# Reshaping a nanobody against a DUF503 protein

The starting design is a 123-residue nanobody, modelled with all three CDR loops against a DUF503 domain-containing protein from a candidate division Zixibacteria bacterium.

Target sequence: MVTVALRCRLELPGVGSLKEKRRILKSLMARLRNSFNISIAEVGDNDVLRTATLGAAVVANSSSFADQVIAKVVDRIKSEPELILADYQTELY

Starting nanobody: QVQLQESGGGLVQAGGSLRLSCAASGQTSSLYLMGWFRQAPGKEREFVALIVLIVGKAYYADSVQGRFTISRDNAETTVYLQMNSLKPEDTAVYYCAADDVGRRVLSGRADYWGQGTQVTVSS

Modelled complex:
């Protein structure tokens, strides 16, 4: 059994309010939860207007399968029109 | 590897327009962002504009908002910078940049850089 954690740093350059930021992030996380078997939350920069950090985790029988799920999650985040994926890192547990 | 080739720079009078092009070649399918930076003599390289290639969303520095437009040609992995209402302060070497993760492009770090093209705006 393996757990792979994903940390994503996001930039939201067009956002003008924390309400708008929260709407964008809640929508993204809901869609990711619906598409993938992951745990996901905002884990940093909650009160910073144009920056956000998301944390996610995948539990799997093999690291190769967990990595495949993580790659698809990353690709979905890259497709979001209202934000930029600035950086991401993974860790295996 | 990705190679970036800029073109379209030159001399123009204030109030004029120029259109820069940046053609990407090589392993371009993984590119996430492309954009433009500029560097005037004695100054640090500064962000001008970027476009998220997959979705076509553009972002601009405050100093060029409303005057410059970045666009793309998905078929060729080419981006353009249309520069209107040019000012002498826009005089700089303009660099194309690209990144497959988007990390630090806004802060002046990118995986790939072009050679630069000179834009000179006379008064």
């Amino acid at each position: 059994m393996v757990t792979v954690a994903l940390r994503c740093r996001l930039e939201l350059p067009g956002v003008g309010s924390l309400k708008e930021k929260r709407r964008i992030l809640k929508s993204l996380m809901a869609r990711l939860r619906n598409s993938f078997n992951i745990s996901i939350a905002e884990v940093g920069d909650n009160d910073v207007l144009r920056t956000a950090t998301l944390g996610a985790a995948v539990v799997a029988n093999s690291s190769s399968f967990a990595d495949q799920v993580i790659a698809k999650v990353v690709d979905r985040i890259k497709s979001e029109p209202e934000l930029i994926l600035a950086d991401y890192q993974t860790e295996l547990y | 590897q990705v190679q970036l080739q800029e073109s379209g720079g030159g001399l123009v009078q204030a109030g004029g327009s120029l259109r820069l092009s940046c053609a990407a070649s090589g392993q371009t399918s993984s590119l996430y962002l492309m954009g433009w930076f500029r560097q005037a003599p004695g100054k640090e390289r500064e962000f001008v504009a970027l476009i998220v290639l997959i979705v076509g969303k553009a972002y601009y520095a405050d100093s060029v908002q409303g005057r410059f437009t970045i666009s793309r040609d998905n078929a060729e992995t080419t981006v353009y910078l249309q520069m209107n209402s040019l000012k002498p302060e826009d005089t700089a070497v303009y660099y194309c940049a690209a990144d497959d993760v988007g990390r630090r492009v806004l802060s002046g770090r990118a995986d790939y850089w072009g050679q630069g093209t000179q834009v000179t705006v006379s008064s």

Numbering runs sequentially along each chain, without an antibody scheme. In CDR1, Tyr32 and Leu33 rest on the target's strand at Ile84. CDR2 reaches target Pro13 and Ser79. In CDR3, Asp100 hydrogen-bonds to target Lys78, Val101 meets target Tyr88, and Arg103 engages target Ala86 and Asp87.

Every structure and binding outcome here is computed, not measured. Replacements are always in the nanobody, and each variant is built on and compared with the template, the best design so far.

## p.Tyr32Arg

Tyr32 packs against target Lys78, Ile84 and Leu85 and hydrogen-bonds to the Leu85 backbone. Can arginine do this job?

The variant ranks far lower, with no reliable pose. A flexible cation probably suits neither the nonpolar surface nor the neighboring lysine.

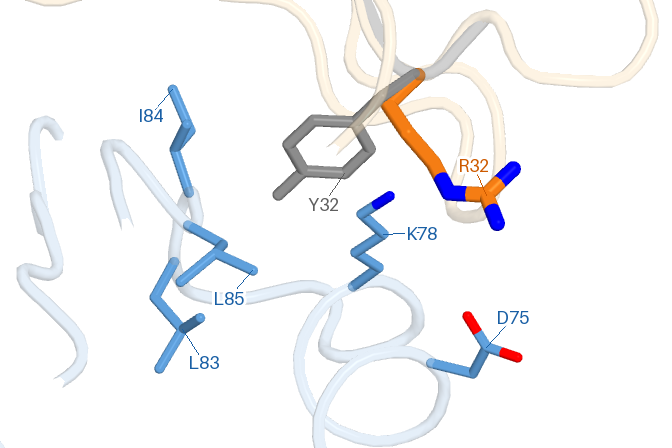
Position 32 with tyrosine (gray) and arginine (orange), overlaid on the template pose near target Lys78, Ile84 and Leu85 (blue). Each close-up shows one of several predicted models, with close polar atoms joined by dashes; the text follows the consensus of the predictions, so the two can differ.

## p.Tyr32Trp/p.Lys57Arg/p.Arg103Lys/p.Leu106Phe

Tyr32 lies on target Leu85, Arg103 forms a salt bridge with target Asp87, and Lys57 and Leu106 graze target Pro81 and Glu11, respectively. Are chemically similar substitutes interchangeable?

In silico, this set underperforms badly and yields no dependable placement. Keeping each residue's broad class is not enough, though no single replacement can be blamed.

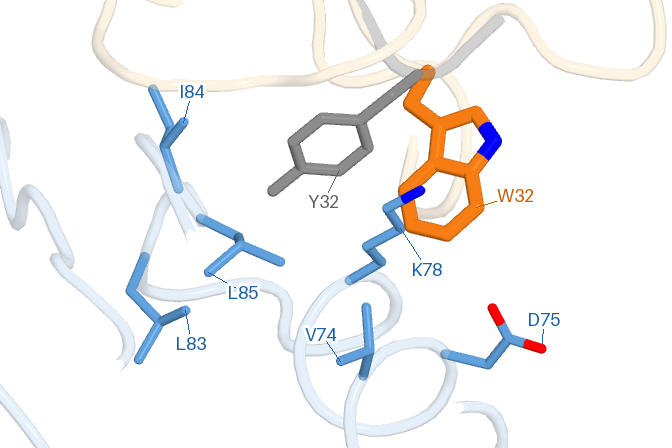
p.Tyr32Trp overlaid on the template pose beside target Lys78, Ile84 and Leu85.

## p.Lys57Phe/p.Tyr59Gly/p.Val101Ala/p.Gly102Phe

Tyr59 covers target Pro13 and Ile84, and Val101 meets target Tyr88. Lys57 brushes target Pro81, and Gly102 target Leu85 and Ala86. What does redistributing bulk do?

It ranks far lower, and the pose is uncertain. Removing established packing may cost more than the new rings offer.

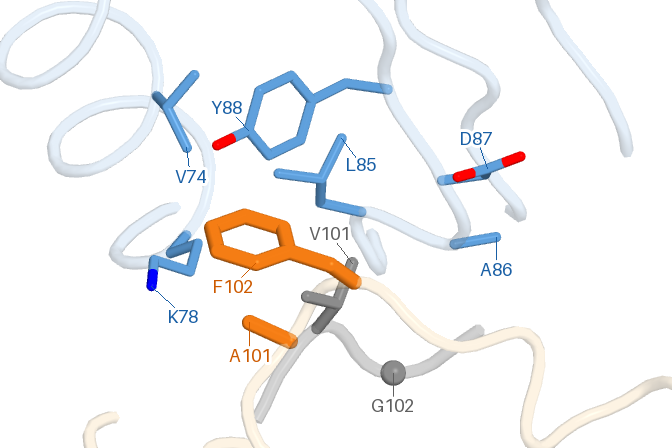
p.Val101Ala/p.Gly102Phe near target Leu85, Ala86 and Tyr88.

## p.Val55Met

Val55 in CDR2 sits against target Ser79. How does a longer nonpolar side chain fare?

Methionine ranks lower, without a trustworthy pose. Compact, branched valine may fit this spot more readily.

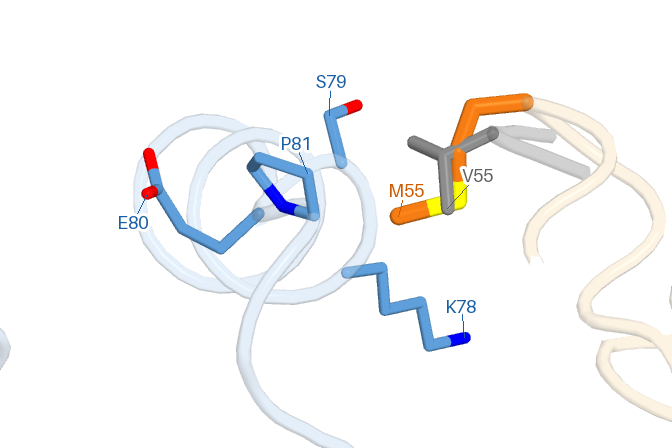
p.Val55Met beside target Ser79 and Pro81.

## p.Val52Phe/p.Val55Ser/p.Val101Thr/p.Leu106Tyr

Val52 skims target Lys78 and Ile84, and Leu106 target Glu11. Val55 and Val101 lean on target Ser79 and Tyr88, respectively. What follows from adding rings and hydroxyls?

The variant underperforms heavily in silico and cannot be placed with confidence. Crowding or weakened nonpolar contact could each contribute.

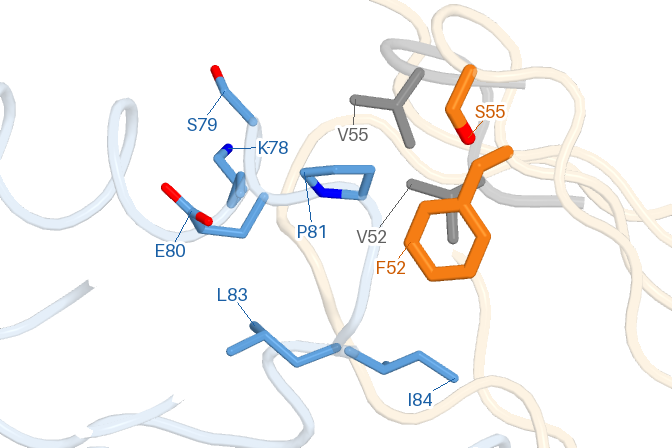
p.Val52Phe/p.Val55Ser near target Lys78, Ser79 and Ile84.

## p.Tyr32Phe

Tyr32 both packs on and hydrogen-bonds to target Leu85. Is its ring alone sufficient?

Phenylalanine ranks far lower, leaving no reliable pose. Only the hydroxyl is missing, which suggests that its bond to the target backbone anchors the nanobody.

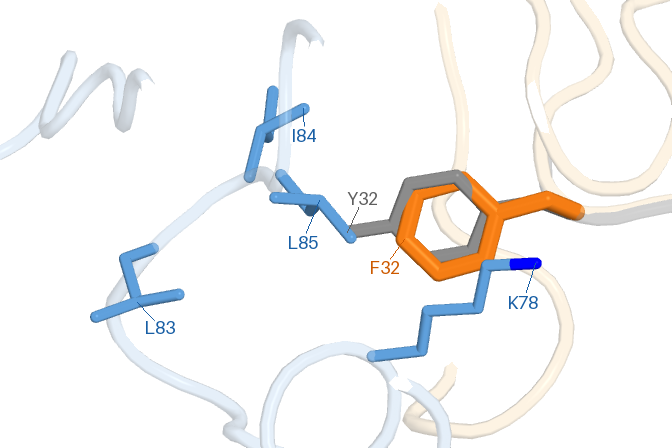
p.Tyr32Phe overlaid on the template pose near target Lys78 and Leu85.

## p.Val52Leu

Val52 in CDR2 makes only glancing contact with target Lys78 and Ile84. Does one more carbon matter?

The variant ranks higher and becomes the template. Leu52 itself only brushes target Glu80, Leu83 and Ile84. However, Lys57 now packs on target Pro81, Tyr59 hydrogen-bonds to that proline's backbone, and Gly102 forms a backbone-to-backbone bond with target Leu85. Leucine probably helps by reseating the surrounding loops.

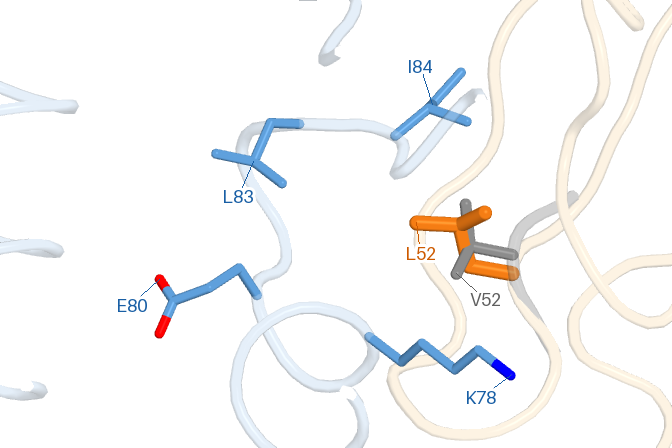
p.Val52Leu near target Glu80, Leu83 and Ile84.

## p.Lys57Val/p.Tyr59Val/p.Asp100Glu/p.Arg103Phe

Lys57 and Tyr59 engage target Pro81, while Asp100 and Arg103 hydrogen-bond to target Lys78 and Ala86, respectively. Can all these positions change together?

The result ranks far lower, with no credible placement. Shortening both CDR2 side chains may withdraw them from the target, but the CDR3 replacements could matter too.

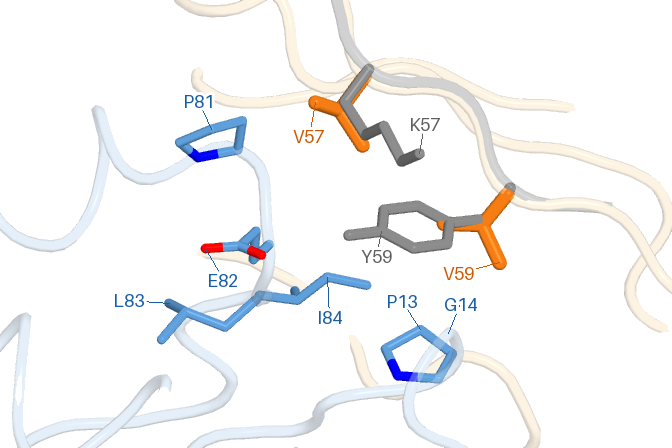
p.Lys57Val/p.Tyr59Val overlaid on the template pose near target Pro13, Pro81 and Ile84.

## p.Lys57Trp

Lys57 lies against target Pro81. What happens with a broad aromatic ring here?

Tryptophan outperforms lysine in silico and is carried forward. It spans target Pro13, Pro81, Glu82 and Ile84, and Leu106 also gains packing on Ile84. Tyr59 gives up its Pro81 bond and Ile84 contact. Prolines pair well with aromatic faces, which likely outweighs those losses.

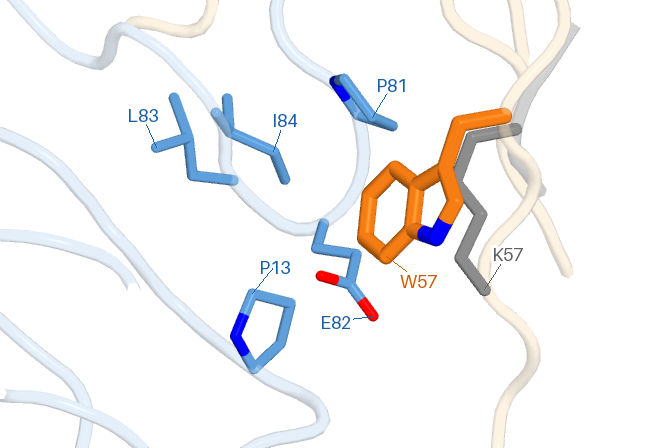
p.Lys57Trp among target Pro13, Pro81, Glu82 and Ile84.

## p.Val101Gln

In this template, Val101 packs on target Ala86. How does a longer, polar residue compare?

It ranks lower. Gln101 merely grazes target Lys78, so a small nonpolar contact seems to be lost with little in return in this pose.

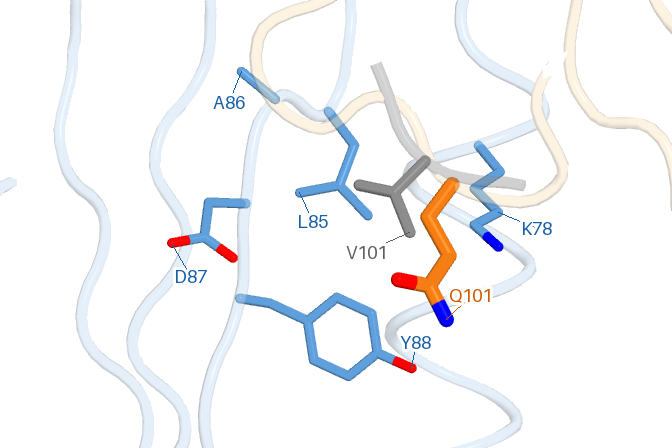
p.Val101Gln near target Lys78 and Ala86.

## p.Tyr32Pro/p.Tyr59Lys/p.Val101Thr/p.Arg103Ile

Tyr32 bonds to target Leu85, Tyr59 rests on target Pro13, and Val101 and Arg103 meet target Ala86. What is the effect of altering all three loops?

This variant underperforms severely in silico, and its pose is unresolved. Losing Tyr32 is a plausible cause, given the earlier single replacements, but is not isolated here.

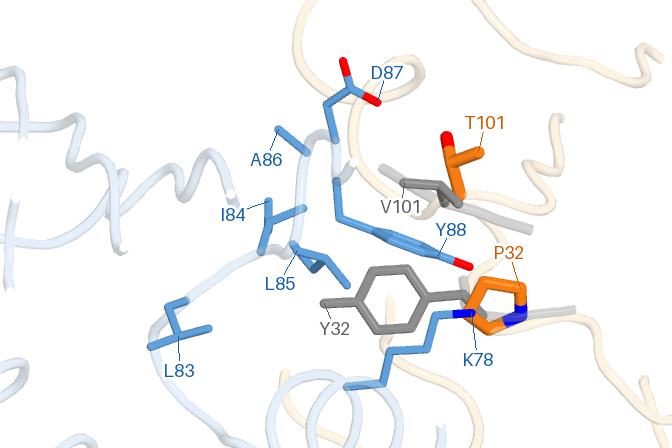
p.Tyr32Pro/p.Val101Thr overlaid on the template pose near target Lys78, Leu85 and Ala86.

## p.Ile54Gly/p.Tyr59Arg/p.Arg103Glu/p.Leu106Ala

Ile54 brushes target Ser79, Tyr59 and Leu106 pack on target Pro13, Leu106 also reaches target Ile84, and Arg103 pairs with the target's Ala86 backbone. How do smaller side chains and altered charges fare?

They rank far lower, with no dependable pose. Nonpolar cover shrinks, and Glu103 might repel target Asp87.

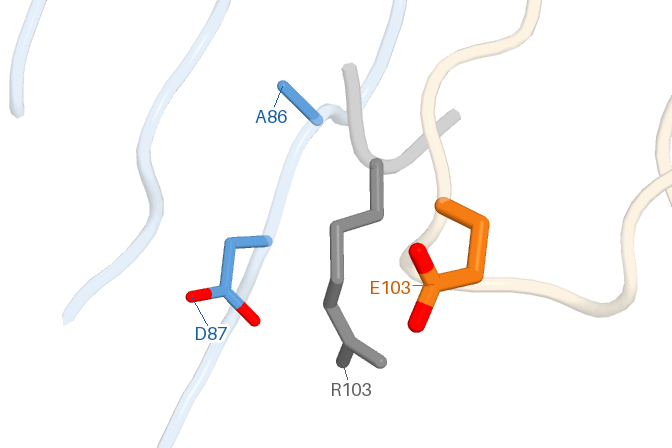
p.Arg103Glu overlaid on the template pose beside target Ala86 and Asp87.

## p.Tyr59Ile

Tyr59 rests on target Pro13. Can a branched aliphatic residue stand in?

Isoleucine ranks lower. It packs on target Pro13 and Ile84, and Trp57 gains target Leu83, but Val101 leaves target Ala86. These contacts do not clearly explain the drop.

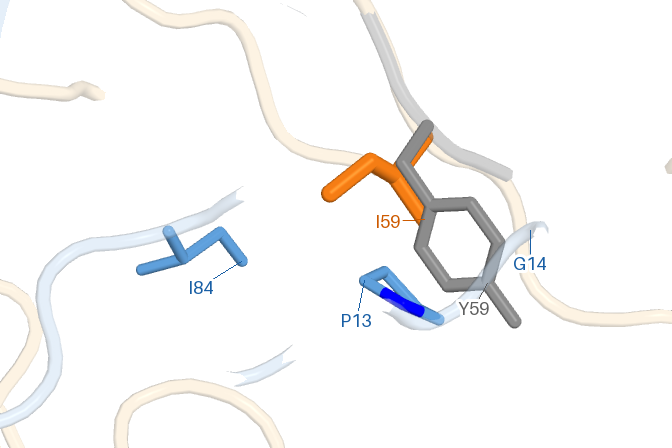
p.Tyr59Ile near target Pro13 and Ile84.

## p.Tyr59Ser

Tyr59 still covers target Pro13. Would a small side chain with a hydroxyl serve?

Serine underperforms in silico. It hardly reaches the proline, suggesting that this position needs more nonpolar bulk.

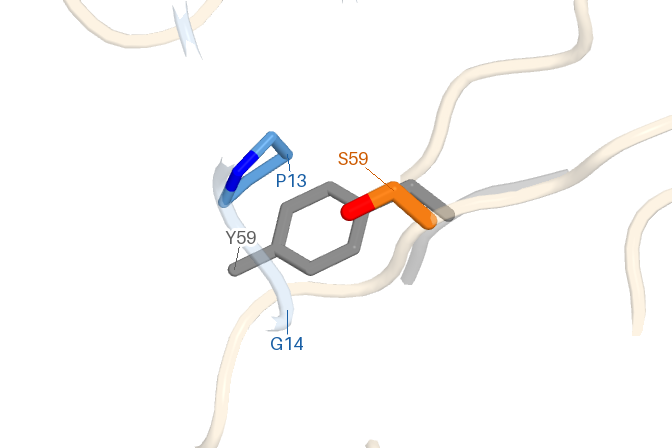
p.Tyr59Ser beside target Pro13 and Gly14.

## p.Ile54Ser/p.Tyr59Ile/p.Val101Gln/p.Ser107Glu

Ile54 skims target Ser79, Tyr59 packs on target Pro13, Val101 meets target Ala86, and Ser107 has no stable contact. What do these replacements do together?

The combination outperforms the template in silico and takes its place. The pose shifts: Ile59 packs on target Glu11 and Pro13, while Gln101 brushes target Lys78, Leu85 and Tyr88. Ser54 makes no lasting contact, and Glu107 sits near the like-charged target Asp87.

Leu33 and Leu52 gain packing on target Ile84 as Leu50 loses it. Trp57 trades packing on target Pro81 for Gly14, and Val55 leaves target Ser79. Since Ile59 and Gln101 each rank lower alone, the gain probably depends on the new seating, and no one replacement earns the credit.

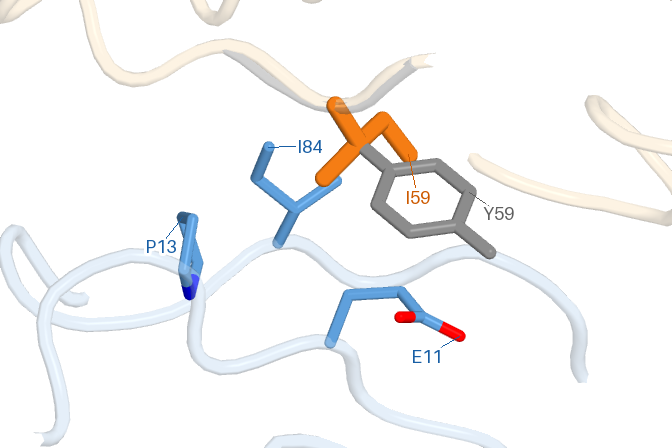
p.Tyr59Ile near target Glu11, Pro13 and Ile84, with the earlier nanobody overlaid on the new pose.

## p.Ile59Pro

Ile59 spans target Glu11 and Pro13. How does proline behave here?

The variant ranks lower. Pro59 keeps only target Pro13. Val55 moves from target Pro81 to Ser79, Trp57 gains packing on target Pro81 and Glu82, and Leu33 and Leu52 lose target Ile84. Proline's short reach and constrained backbone may partly undo the shifted seating.

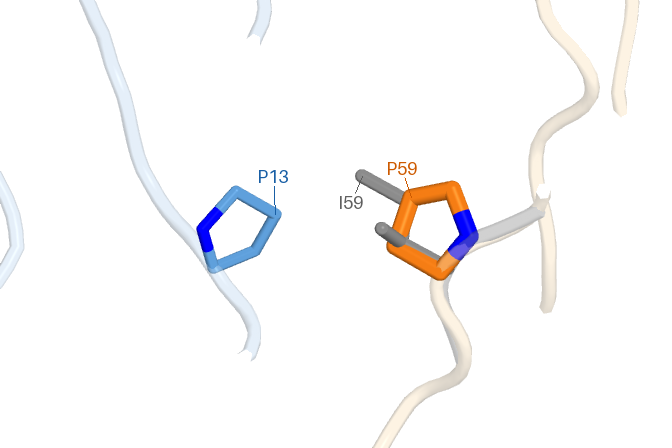
p.Ile59Pro beside target Pro13, with the earlier nanobody overlaid on the new pose.

## p.Leu33Phe/p.Val55Leu/p.Ile59Leu/p.Leu106Thr

Leu33 packs on target Ile84, Val55 on target Pro81, and Ile59 on target Glu11 and Pro13. Leu106 grazes target Glu11 and Ala86. Can these side chains be reshaped?

The set ranks far lower and lacks a reliable pose. Shape may matter as much as hydrophobicity, though the individual effects cannot be separated.

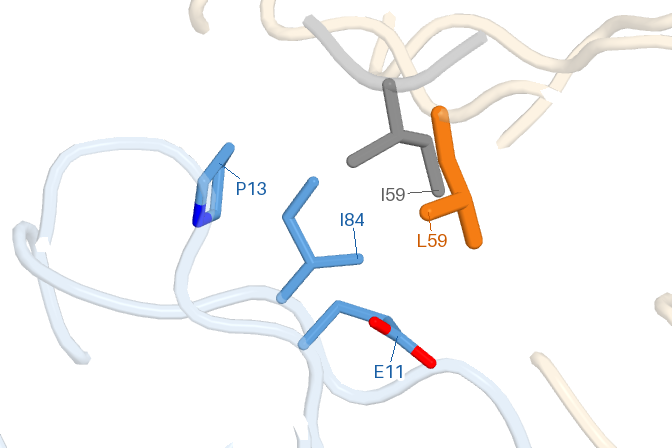
p.Ile59Leu near target Glu11, Pro13 and Ile84.

## p.Leu52Phe

Leu52 now packs on target Ile84. What does a further increase in size do?

Phenylalanine underperforms sharply in silico, with no convincing placement. The space likely suits leucine better than either the shorter valine or a rigid ring.

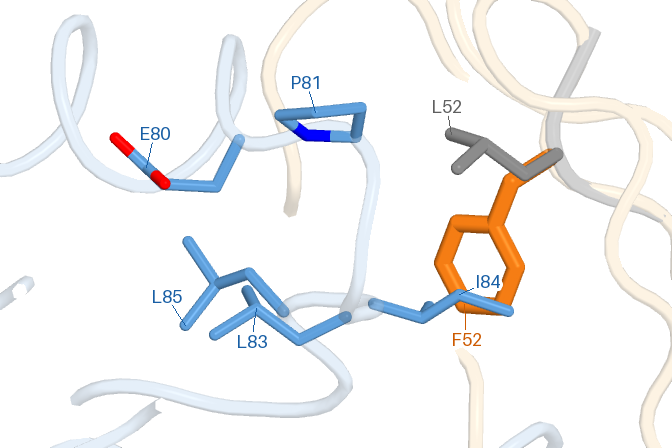
p.Leu52Phe overlaid on the template pose near target Leu83 and Ile84.

## p.Gln101Gly

Gln101 only brushes target Lys78, Leu85 and Tyr88. Does its side chain matter?

Glycine ranks far lower, and the pose becomes uncertain. Such light contacts hardly explain this; extra flexibility may unsettle CDR3.

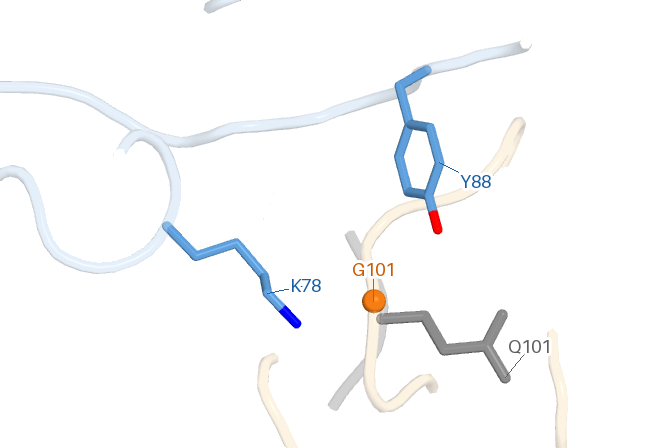
p.Gln101Gly near target Lys78 and Tyr88.

## What the target wants

The best design carries p.Val52Leu/p.Ile54Ser/p.Lys57Trp/p.Tyr59Ile/p.Val101Gln/p.Ser107Glu. It ranks far higher than the start, and its predicted interface is moderately confident.

Final nanobody: QVQLQESGGGLVQAGGSLRLSCAASGQTSSLYLMGWFRQAPGKEREFVALILLSVGWAIYADSVQGRFTISRDNAETTVYLQMNSLKPEDTAVYYCAADDQGRRVLEGRADYWGQGTQVTVSS

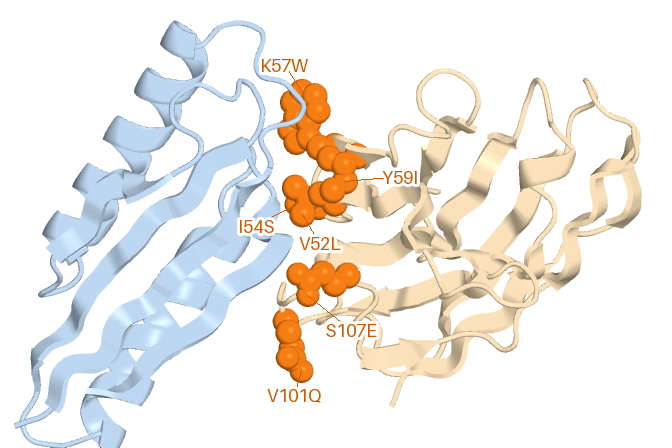
The final complex, with the target pale blue, the nanobody pale orange and the changed side chains as orange spheres.

The predictions favor tyrosine at nanobody position 32, packing on target Lys78 and Leu85 and hydrogen-bonding to the Leu85 backbone. They favor mid-sized aliphatic cover for target Ile84, supplied by Leu33 and Leu52, and compact Val55 against target Pro81. A broad aromatic suits position 57, where tryptophan covers target Pro13 and Gly14 and bonds to the Pro81 backbone. Position 59 prefers nonpolar bulk against target Pro13: tyrosine in the earlier pose, isoleucine in the shifted one.

CDR3 contributes largely through backbone hydrogen bonds. Gly102, Arg104 and Val105 pair with the target strand at Ala86 and Asp87, Asp100 bonds to target Lys78, and Arg103 packs on target Tyr88.

The predictions argue against losing the hydroxyl at 32, phenylalanine at 52, methionine at 55, serine or proline at 59, and glycine at 101. Glu107 remains close to target Asp87, so its presence is no evidence that an acid is favored there.